Replacements in a minibinder against ribosomal protein uL18

The target is large ribosomal subunit protein uL18 from Malacoplasma penetrans.

Target sequence: MKNINLNRKEKRTERHKKVLRKFRKIDNDLPRLRITKTNQHIFAQLLDDNKNIVIASSSSVQLKLANGNIENSKKVGEDIAKKAISKKIKAINFDCGGSKYHGRVSALADAARKTGLKF

Starting binder sequence: DPFIERFSFIVNNLVFDKKAGELDQDPKDIRELISIARYYARTEPSPEIRRNYREYRRMLKEVLQ

In silico complex, binder last:
Amino acid sequence: MKNINLNRKEKRTERHKKVLRKFRKIDNDLPRLRITKTNQHIFAQLLDDNKNIVIASSSSVQLKLANGNIENSKKVGEDIAKKAISKKIKAINFDCGGSKYHGRVSALADAARKTGLKF
Amino acid sequence: DPFIERFSFIVNNLVFDKKAGELDQDPKDIRELISIARYYARTEPSPEIRRNYREYRRMLKEVLQ
């Protein structure tokens, strides 16, 4: 280990990674709440990656909402959280699929947390 | 890039916790994140990624307020 000759950039990158380790890590045993969106709609899936199954799903389409705007995204978040809790799932890993945690995605997540999901 | 994804996830959780009145993070750790965002906002090759880090830096400063 000490024989690795890291340059300044590599040393800085390692320090930055060390800082991130102070924060919550993804727990591989938890179900994954995956959010995807299109221009018109927003979708949430609760996934068990160990069994390769979809535990529950919700969307602005499933709820028969006109679109997946911020307000309707809150309804999707509440719905998927209720479904998860009814299956005795209270803790999950949040996965926004590379989307920025903002706007519609954050509204969904905030509503899910308020309904009782921990992430 | 796994690093920016992890960074984004952390920032988003801090923002949520702050809005909910449930933030339980040492402000020193948040200041370290601000320093990291400043560094990559200057040094990342991609202008889009630099812009993302500038935005994360602003979000983190608001969390401290």
């Amino acid at each position: 280990m000490k024989n690795i000759n890291l340059n300044r950039k590599e040393k800085r990158t390692e320090r930055h990674k060390k800082v991130l380790r102070k924060f919550r890590k993804i727990d591989n045993d938890l179900p994954r709440l995956r959010i995807t969106k299109t221009n018109q709609h927003i979708f949430a899936q609760l996934l068990d990656d160990n069994k390769n199954i979809v535990i529950a799903s919700s969307s602005s389409v499933q709820l028969k909402l006109a679109n997946g705007n911020i307000e309707n995204s809150k309804k999707v978040g509440e719905d998927i959280a209720k479904k998860a809790i009814s299956k005795k799932i209270k803790a999950i890993n949040f996965d926004c699929g590379g989307s920025k945690y903002h706007g519609r995605v954050s509204a969904l997540a905030d509503a899910a947390r308020k309904t009782g999901l921990k992430f | 890039d796994p690093f920016i994804e992890r960074f984004s996830f952390i920032v988003n959780n801090l923002v949520f916790d702050k809005k909910a009145g449930e933030l339980d993070q040492d402000p020193k750790d948040i200041r370290e994140l601000i320093s990291i965002a400043r560094y990559y906002a200057r040094t990342e090759p991609s202008p889009e990624i630099r812009r993302n880090y500038r935005e994360y830096r602003r979000m983190l400063k608001e969390v401290l307020q």

All structures and binding outcomes below are computed predictions, not measurements.

1. The first mutant is R6E+K28R. Binder R6, in helix 1, rests against target L20, while K28, in helix 2, has no consistent partner. If these replacements were made, binding would probably be severely compromised relative to the incumbent, the best design so far and here the starting binder. The mutant has no reliable placement on the target, so contacts cannot show which replacement is responsible.

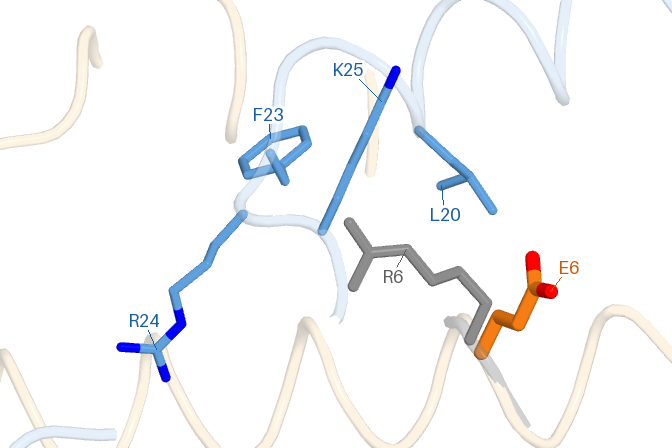
R6E near target L20, F23 and R24, with the old side chain gray, the new one orange and target residues blue. Throughout, dashed lines are the polar contacts of just the one model drawn; a bond that most other predictions lack is treated as absent in the text.

2. F16W+D17K alters helix 1, where F16 contacts target D110 and R113, and D17 forms a salt bridge with R113. With this pair, the modelled complex seems about as tightly bound, and the incumbent stays. The binder shifts: W16 meets target L30 and A91, and K17 meets I26. Contacts with target F94, Y101 and K100 are lost, perhaps offset by new ones around I26 and N93.

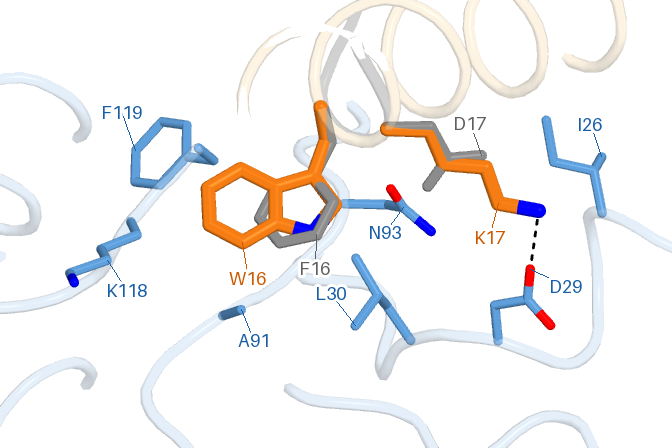
F16W and D17K near target I26, L30 and A91.

3. Q25V+Y40K replaces a loop residue touching target F23 and a helix 2 tyrosine that lies against and hydrogen-bonds to target H16. Versus the incumbent, the mutant is predicted to bind about equally well, and it is not retained. V25 keeps the F23 contact, whereas K40 only grazes H16. The hydrogen bond may be dispensable, or valine may compensate for its loss.

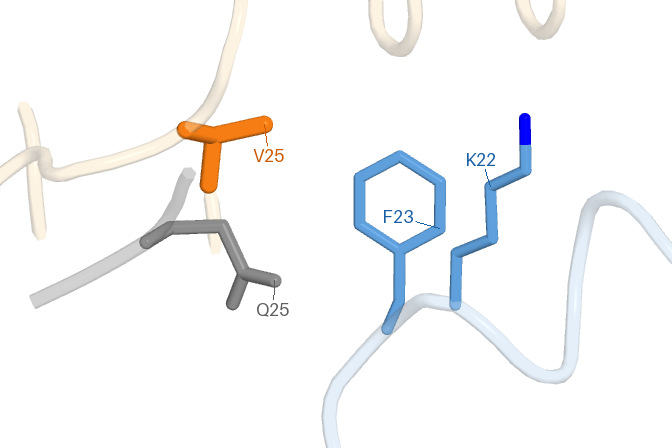
Q25V near target K22 and F23.

4. F16D+I36F changes F16, beside target D110 and R113, and I36, which meets target H16 and V19 from helix 2. In this mutant, the predicted association is weaker than in the incumbent. No dependable binding mode emerges. Aspartate may be repelled by D110, or phenylalanine may be too bulky at position 36.

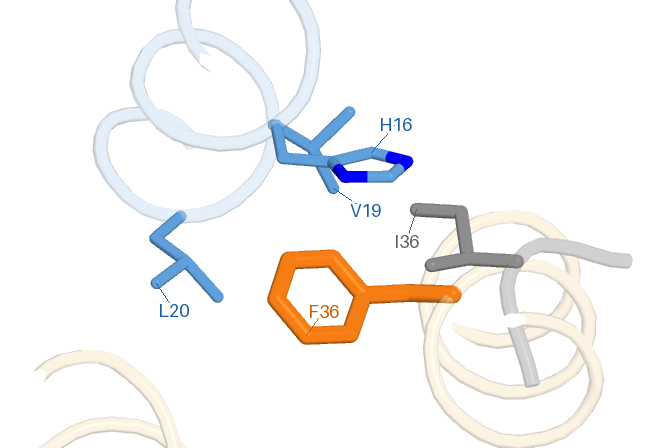
I36F near target H16, V19 and L20.

5. R6E+F16M combines replacements at R6, against target L20, and F16, against target D110 and R113. The pair leaves the binder's predicted hold much tighter, and this mutant becomes the incumbent. E6 still touches L20, while M16 reaches target F94, Y101, R113 and F119. Binder F9 leaves F94, but N12 gains contact with target C96 and hydrogen bonds to the backbone of S99 and Y101. Flexible methionine plausibly fits among the aromatic rings and lets helix 1 settle. Since R6E also appears in mutant 1, its effect may depend on its partner.

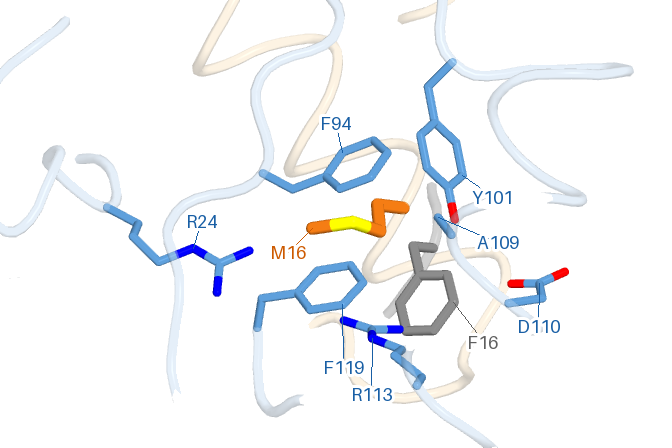
F16M near target F94, Y101, R113 and F119.

6. In F7M+D29N, the original F7 touches target L20, and D29, in helix 2, contacts target F23 and forms a salt bridge with K22. Under these replacements, interaction is expected to be disfavoured, so the incumbent stands. M7 makes no lasting contact, and neutral N29 keeps F23 but loses the salt bridge. Either loss could outweigh a new contact between binder F3 and target T13.

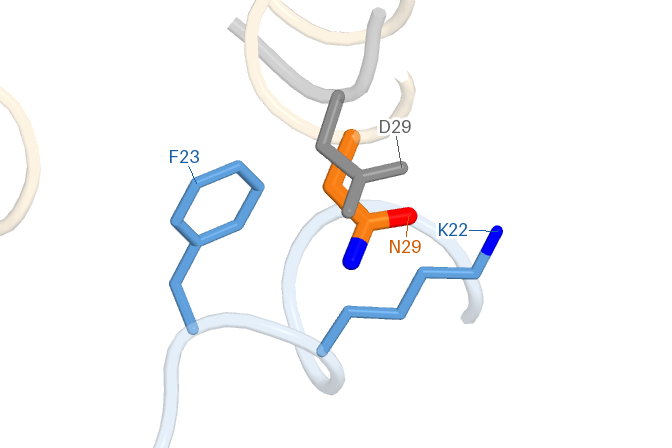
D29N near target K22 and F23.

7. N12Y+I36N replaces N12, which touches target C96 and Y101 and hydrogen-bonds to that loop's backbone, and I36, which contacts target H16 and V19. If both changes were made, binding would probably be greatly weakened, and neither is kept. The mutant cannot be placed with confidence. Tyrosine is unlikely to reproduce the small amide's hydrogen bonds, and asparagine brings polarity against nonpolar V19.

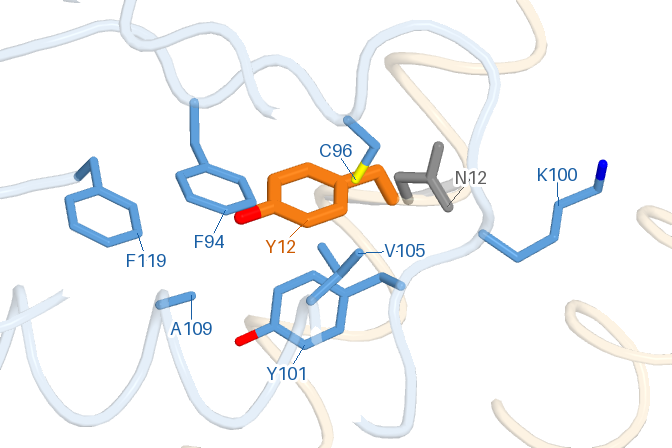
N12Y near target C96, K100 and Y101.

8. F3M+D29E changes F3, which lies against target H16, K17 and L20 near the start of helix 1, and D29, the partner of target K22 and F23. With these replacements, the predicted complex seems roughly as tight, leaving the incumbent in place. M3 preserves the phenylalanine's contacts, suggesting that a ring is unnecessary here. E29 retains F23 without the salt bridge, so that bridge alone may not explain mutant 6.

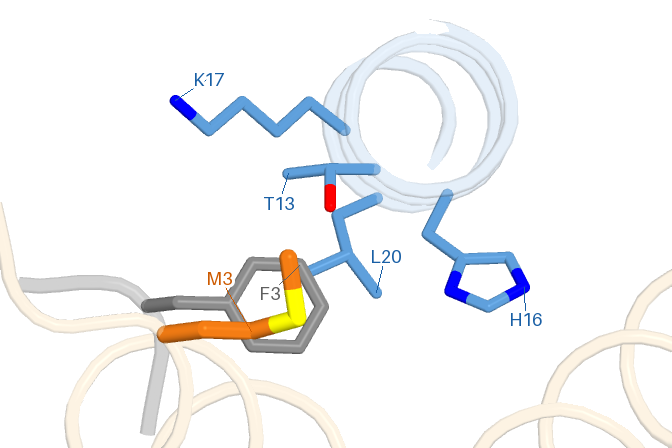
F3M near target H16, K17 and L20.

9. F9L+K19V alters helix 1, where F9 now contacts target I26 and K19 contacts target Y101. Versus the incumbent, this mutant is predicted to bind worse and is dropped. L9 only brushes I26 and F94, and the new valine scarcely reaches Y101. Both side chains are smaller, so reduced surface coverage is a likely cause.

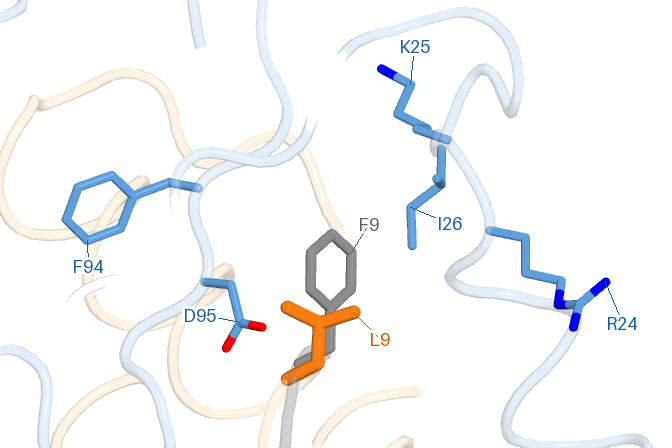
F9L near target I26, F94 and D95.

10. F7E+E55D replaces F7, against target L20, and E55, which meets target K100 from helix 3. In this mutant, computed binding is far weaker than in the incumbent. Its position on the target is uncertain. A carboxylate is a poor substitute for a ring beside leucine, and the shorter D55 may fall short of K100.

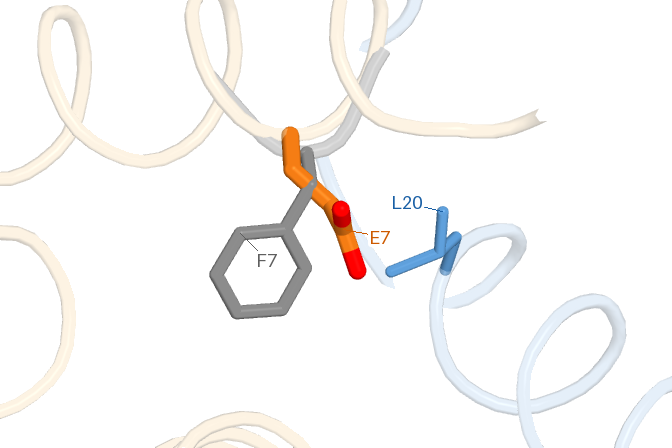
F7E near target L20.

11. M16L+Y39Q changes M16, among target F94, Y101, R113 and F119, and Y39, which lies against target R12 and H16 from helix 2. The pair leaves the modelled hold much looser and is discarded. L16 keeps only Y101 and F119, while Q39 loses H16 and hardly reaches R12. Branched leucine may lack methionine's reach, and glutamine lacks tyrosine's broad face.

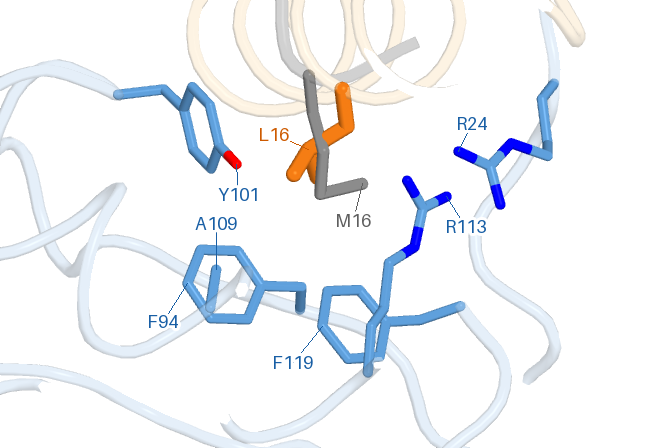
M16L near target F94, Y101 and F119.

12. F9Y+K19H replaces F9, beside target I26, and K19, beside target Y101. Under this pair, interaction is predicted to be favoured, and the mutant becomes the incumbent. Y9 keeps I26 and adds target D95, whereas H19 makes only marginal contact with Y101. Tyrosine may suit a site bordered by both nonpolar and acidic residues, although its contribution is not isolated from that of H19.

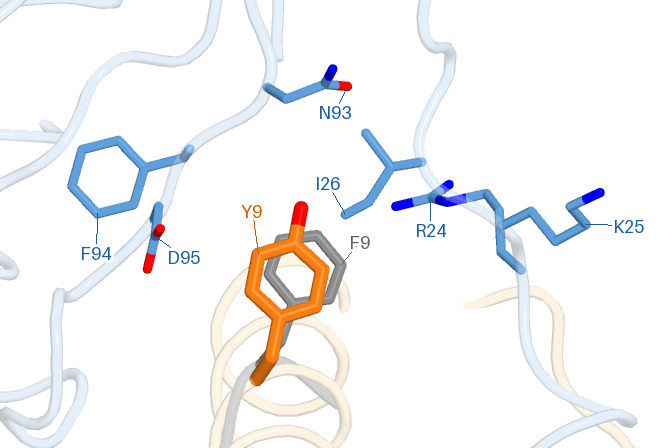
F9Y near target I26 and D95.

13. In Y9N+Y40V, the outgoing Y9 contacts target I26 and D95, and Y40 touches and hydrogen-bonds to target H16. If both were replaced, binding would probably be heavily compromised, so the incumbent remains. N9 only skims D95, and V40 has no persistent contact. Because mutant 3 tolerates losing Y40, the missing ring at position 9 is the stronger suspect, though valine may be less acceptable than lysine at 40.

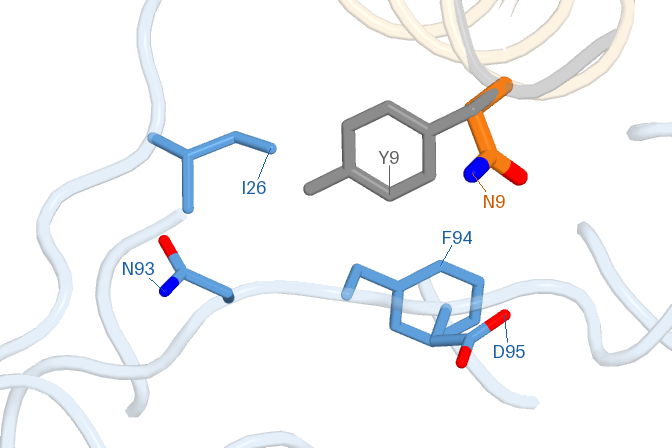
Y9N near target I26 and D95.

14. E6R+I36M restores arginine where E6 touches target L20, and replaces I36, against target H16 and V19. With these changes, the modelled complex seems far more loosely bound, and they are not kept. R6 retains L20, and M36 adds L20 to the isoleucine's contacts, but binder F7 loses L20 and Y39 loses H16. Methionine may displace its neighbours, or arginine may suit this lysine- and arginine-rich target helix poorly.

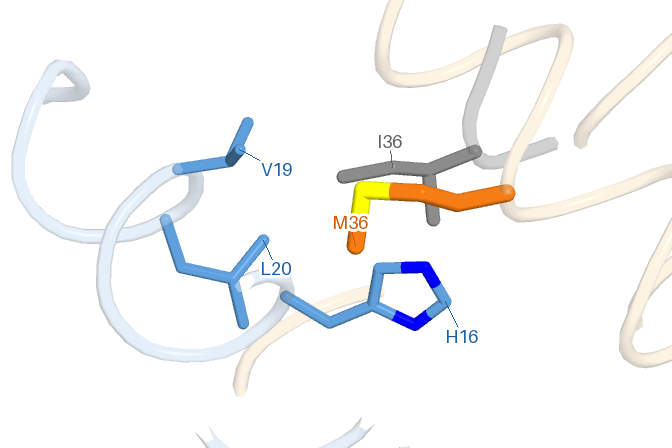
I36M near target H16, V19 and L20.

15. Y9M+M16F changes Y9, against target I26 and D95, and M16, against target F94, Y101 and F119. Versus the incumbent, the mutant is expected to bind much worse and is set aside. M9 touches only F94, and F16 only R113. Binder E6 gains a salt bridge with target R24, but N12 loses its backbone hydrogen bonds and N52 its hydrogen bond to target K100. Helix 1 appears to sit differently against the target loop.

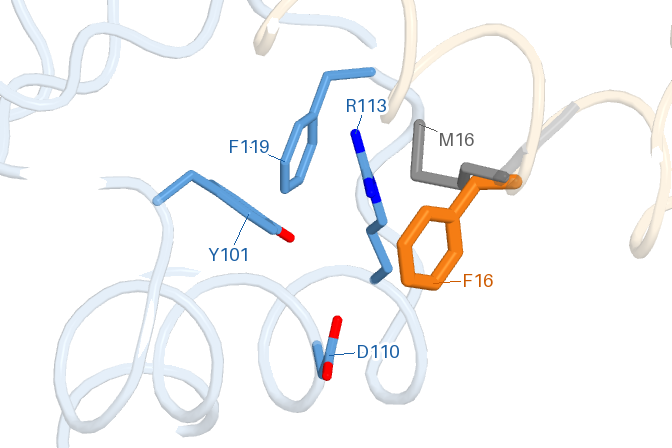
M16F near target Y101, R113 and F119.

16. S35E+E55D replaces S35, a helix 2 residue with no regular target partner, and E55, which forms a salt bridge with target K100. In this mutant, predicted binding is much weaker than in the incumbent. No trustworthy complex is obtained. The shared E55D in mutant 10 suggests that glutamate's length matters, without proving it.

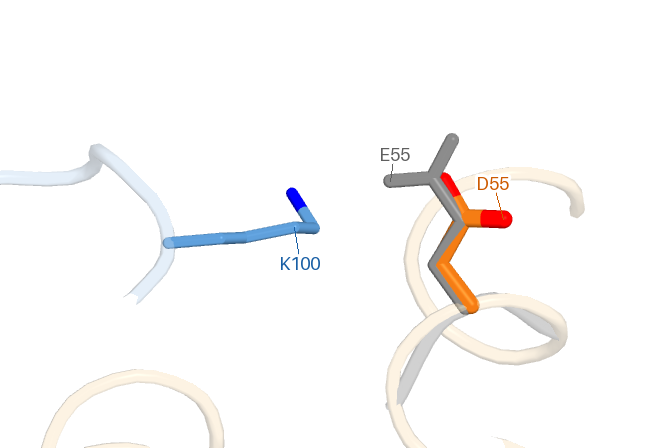
E55D near target K100.

17. E6D+M16F alters E6, against target L20, and M16, against target F94, Y101 and F119. The pair leaves the computed hold far looser, and the incumbent is retained. D6 almost loses L20. F16 contacts Y101, R113 and F119 but misses F94, while binder N52 and Y56 disengage from target K100. As in mutant 15, the rigid ring may fit less well than methionine.

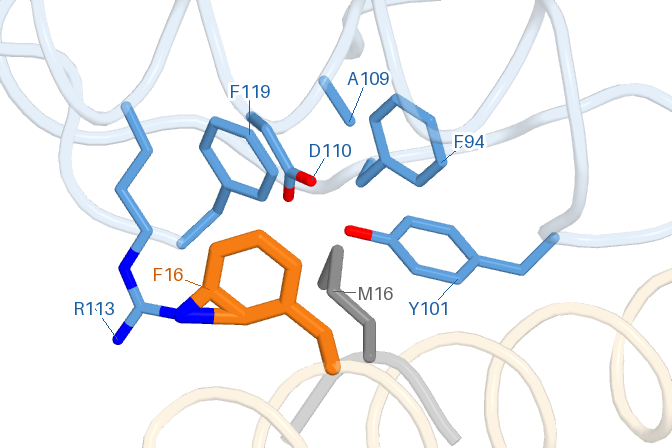
M16F near target F94, Y101, R113 and F119.

18. E6D+E32P changes E6, beside target L20, and E32, which touches target V19 and forms a salt bridge with K22. Under these replacements, interaction is predicted to be strongly disfavoured, and neither is adopted. The binding mode is unresolved. Proline removes the charge and probably distorts helix 2, while the shorter D6 may add to the loss.

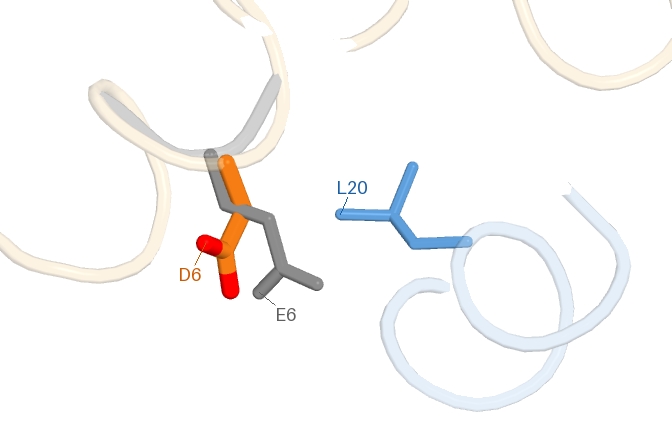
E6D near target L20.

The best design overall is mutant 12, carrying R6E+F9Y+F16M+K19H relative to the start. It is predicted to bind far better than the starting binder, with a confidently modelled interface.

Final binder sequence: DPFIEEFSYIVNNLVMDKHAGELDQDPKDIRELISIARYYARTEPSPEIRRNYREYRRMLKEVLQ

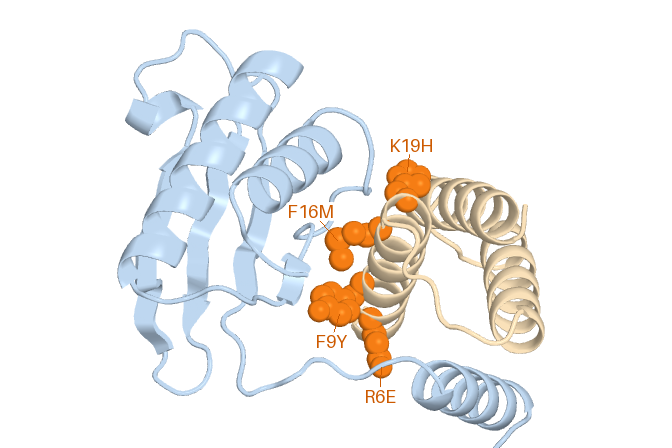
The final complex, with the target pale blue, the binder pale orange and side chains that differ from the start as orange spheres.

Because replacements come in pairs, preferences at single positions remain inferences. Along the target helix bearing H16, V19 and L20, and the adjoining F23, the predictions favour nonpolar coverage from binder F3, F7, I10, L14, L33 and I36, flanked by Y39 and Y40. Positions 3, 25 and 40 appear to allow some variation.

Elsewhere they favour flexible methionine at binder position 16 for target F94, Y101 and F119, a small amide at 12 for the backbone of target S99 and Y101, and an aromatic residue at 9, preferably tyrosine, for target I26 and D95. Acidic binder residues complement the target's basic ones: D17 pairs with R24, D29 and E32 with K22, and E55 with K100.

The predictions argue against shortening binder E6 or E55, removing the rings at 7, 9 or 39, enlarging N12, exchanging M16 for leucine or phenylalanine, making position 36 bulkier or polar, and placing proline within helix 2.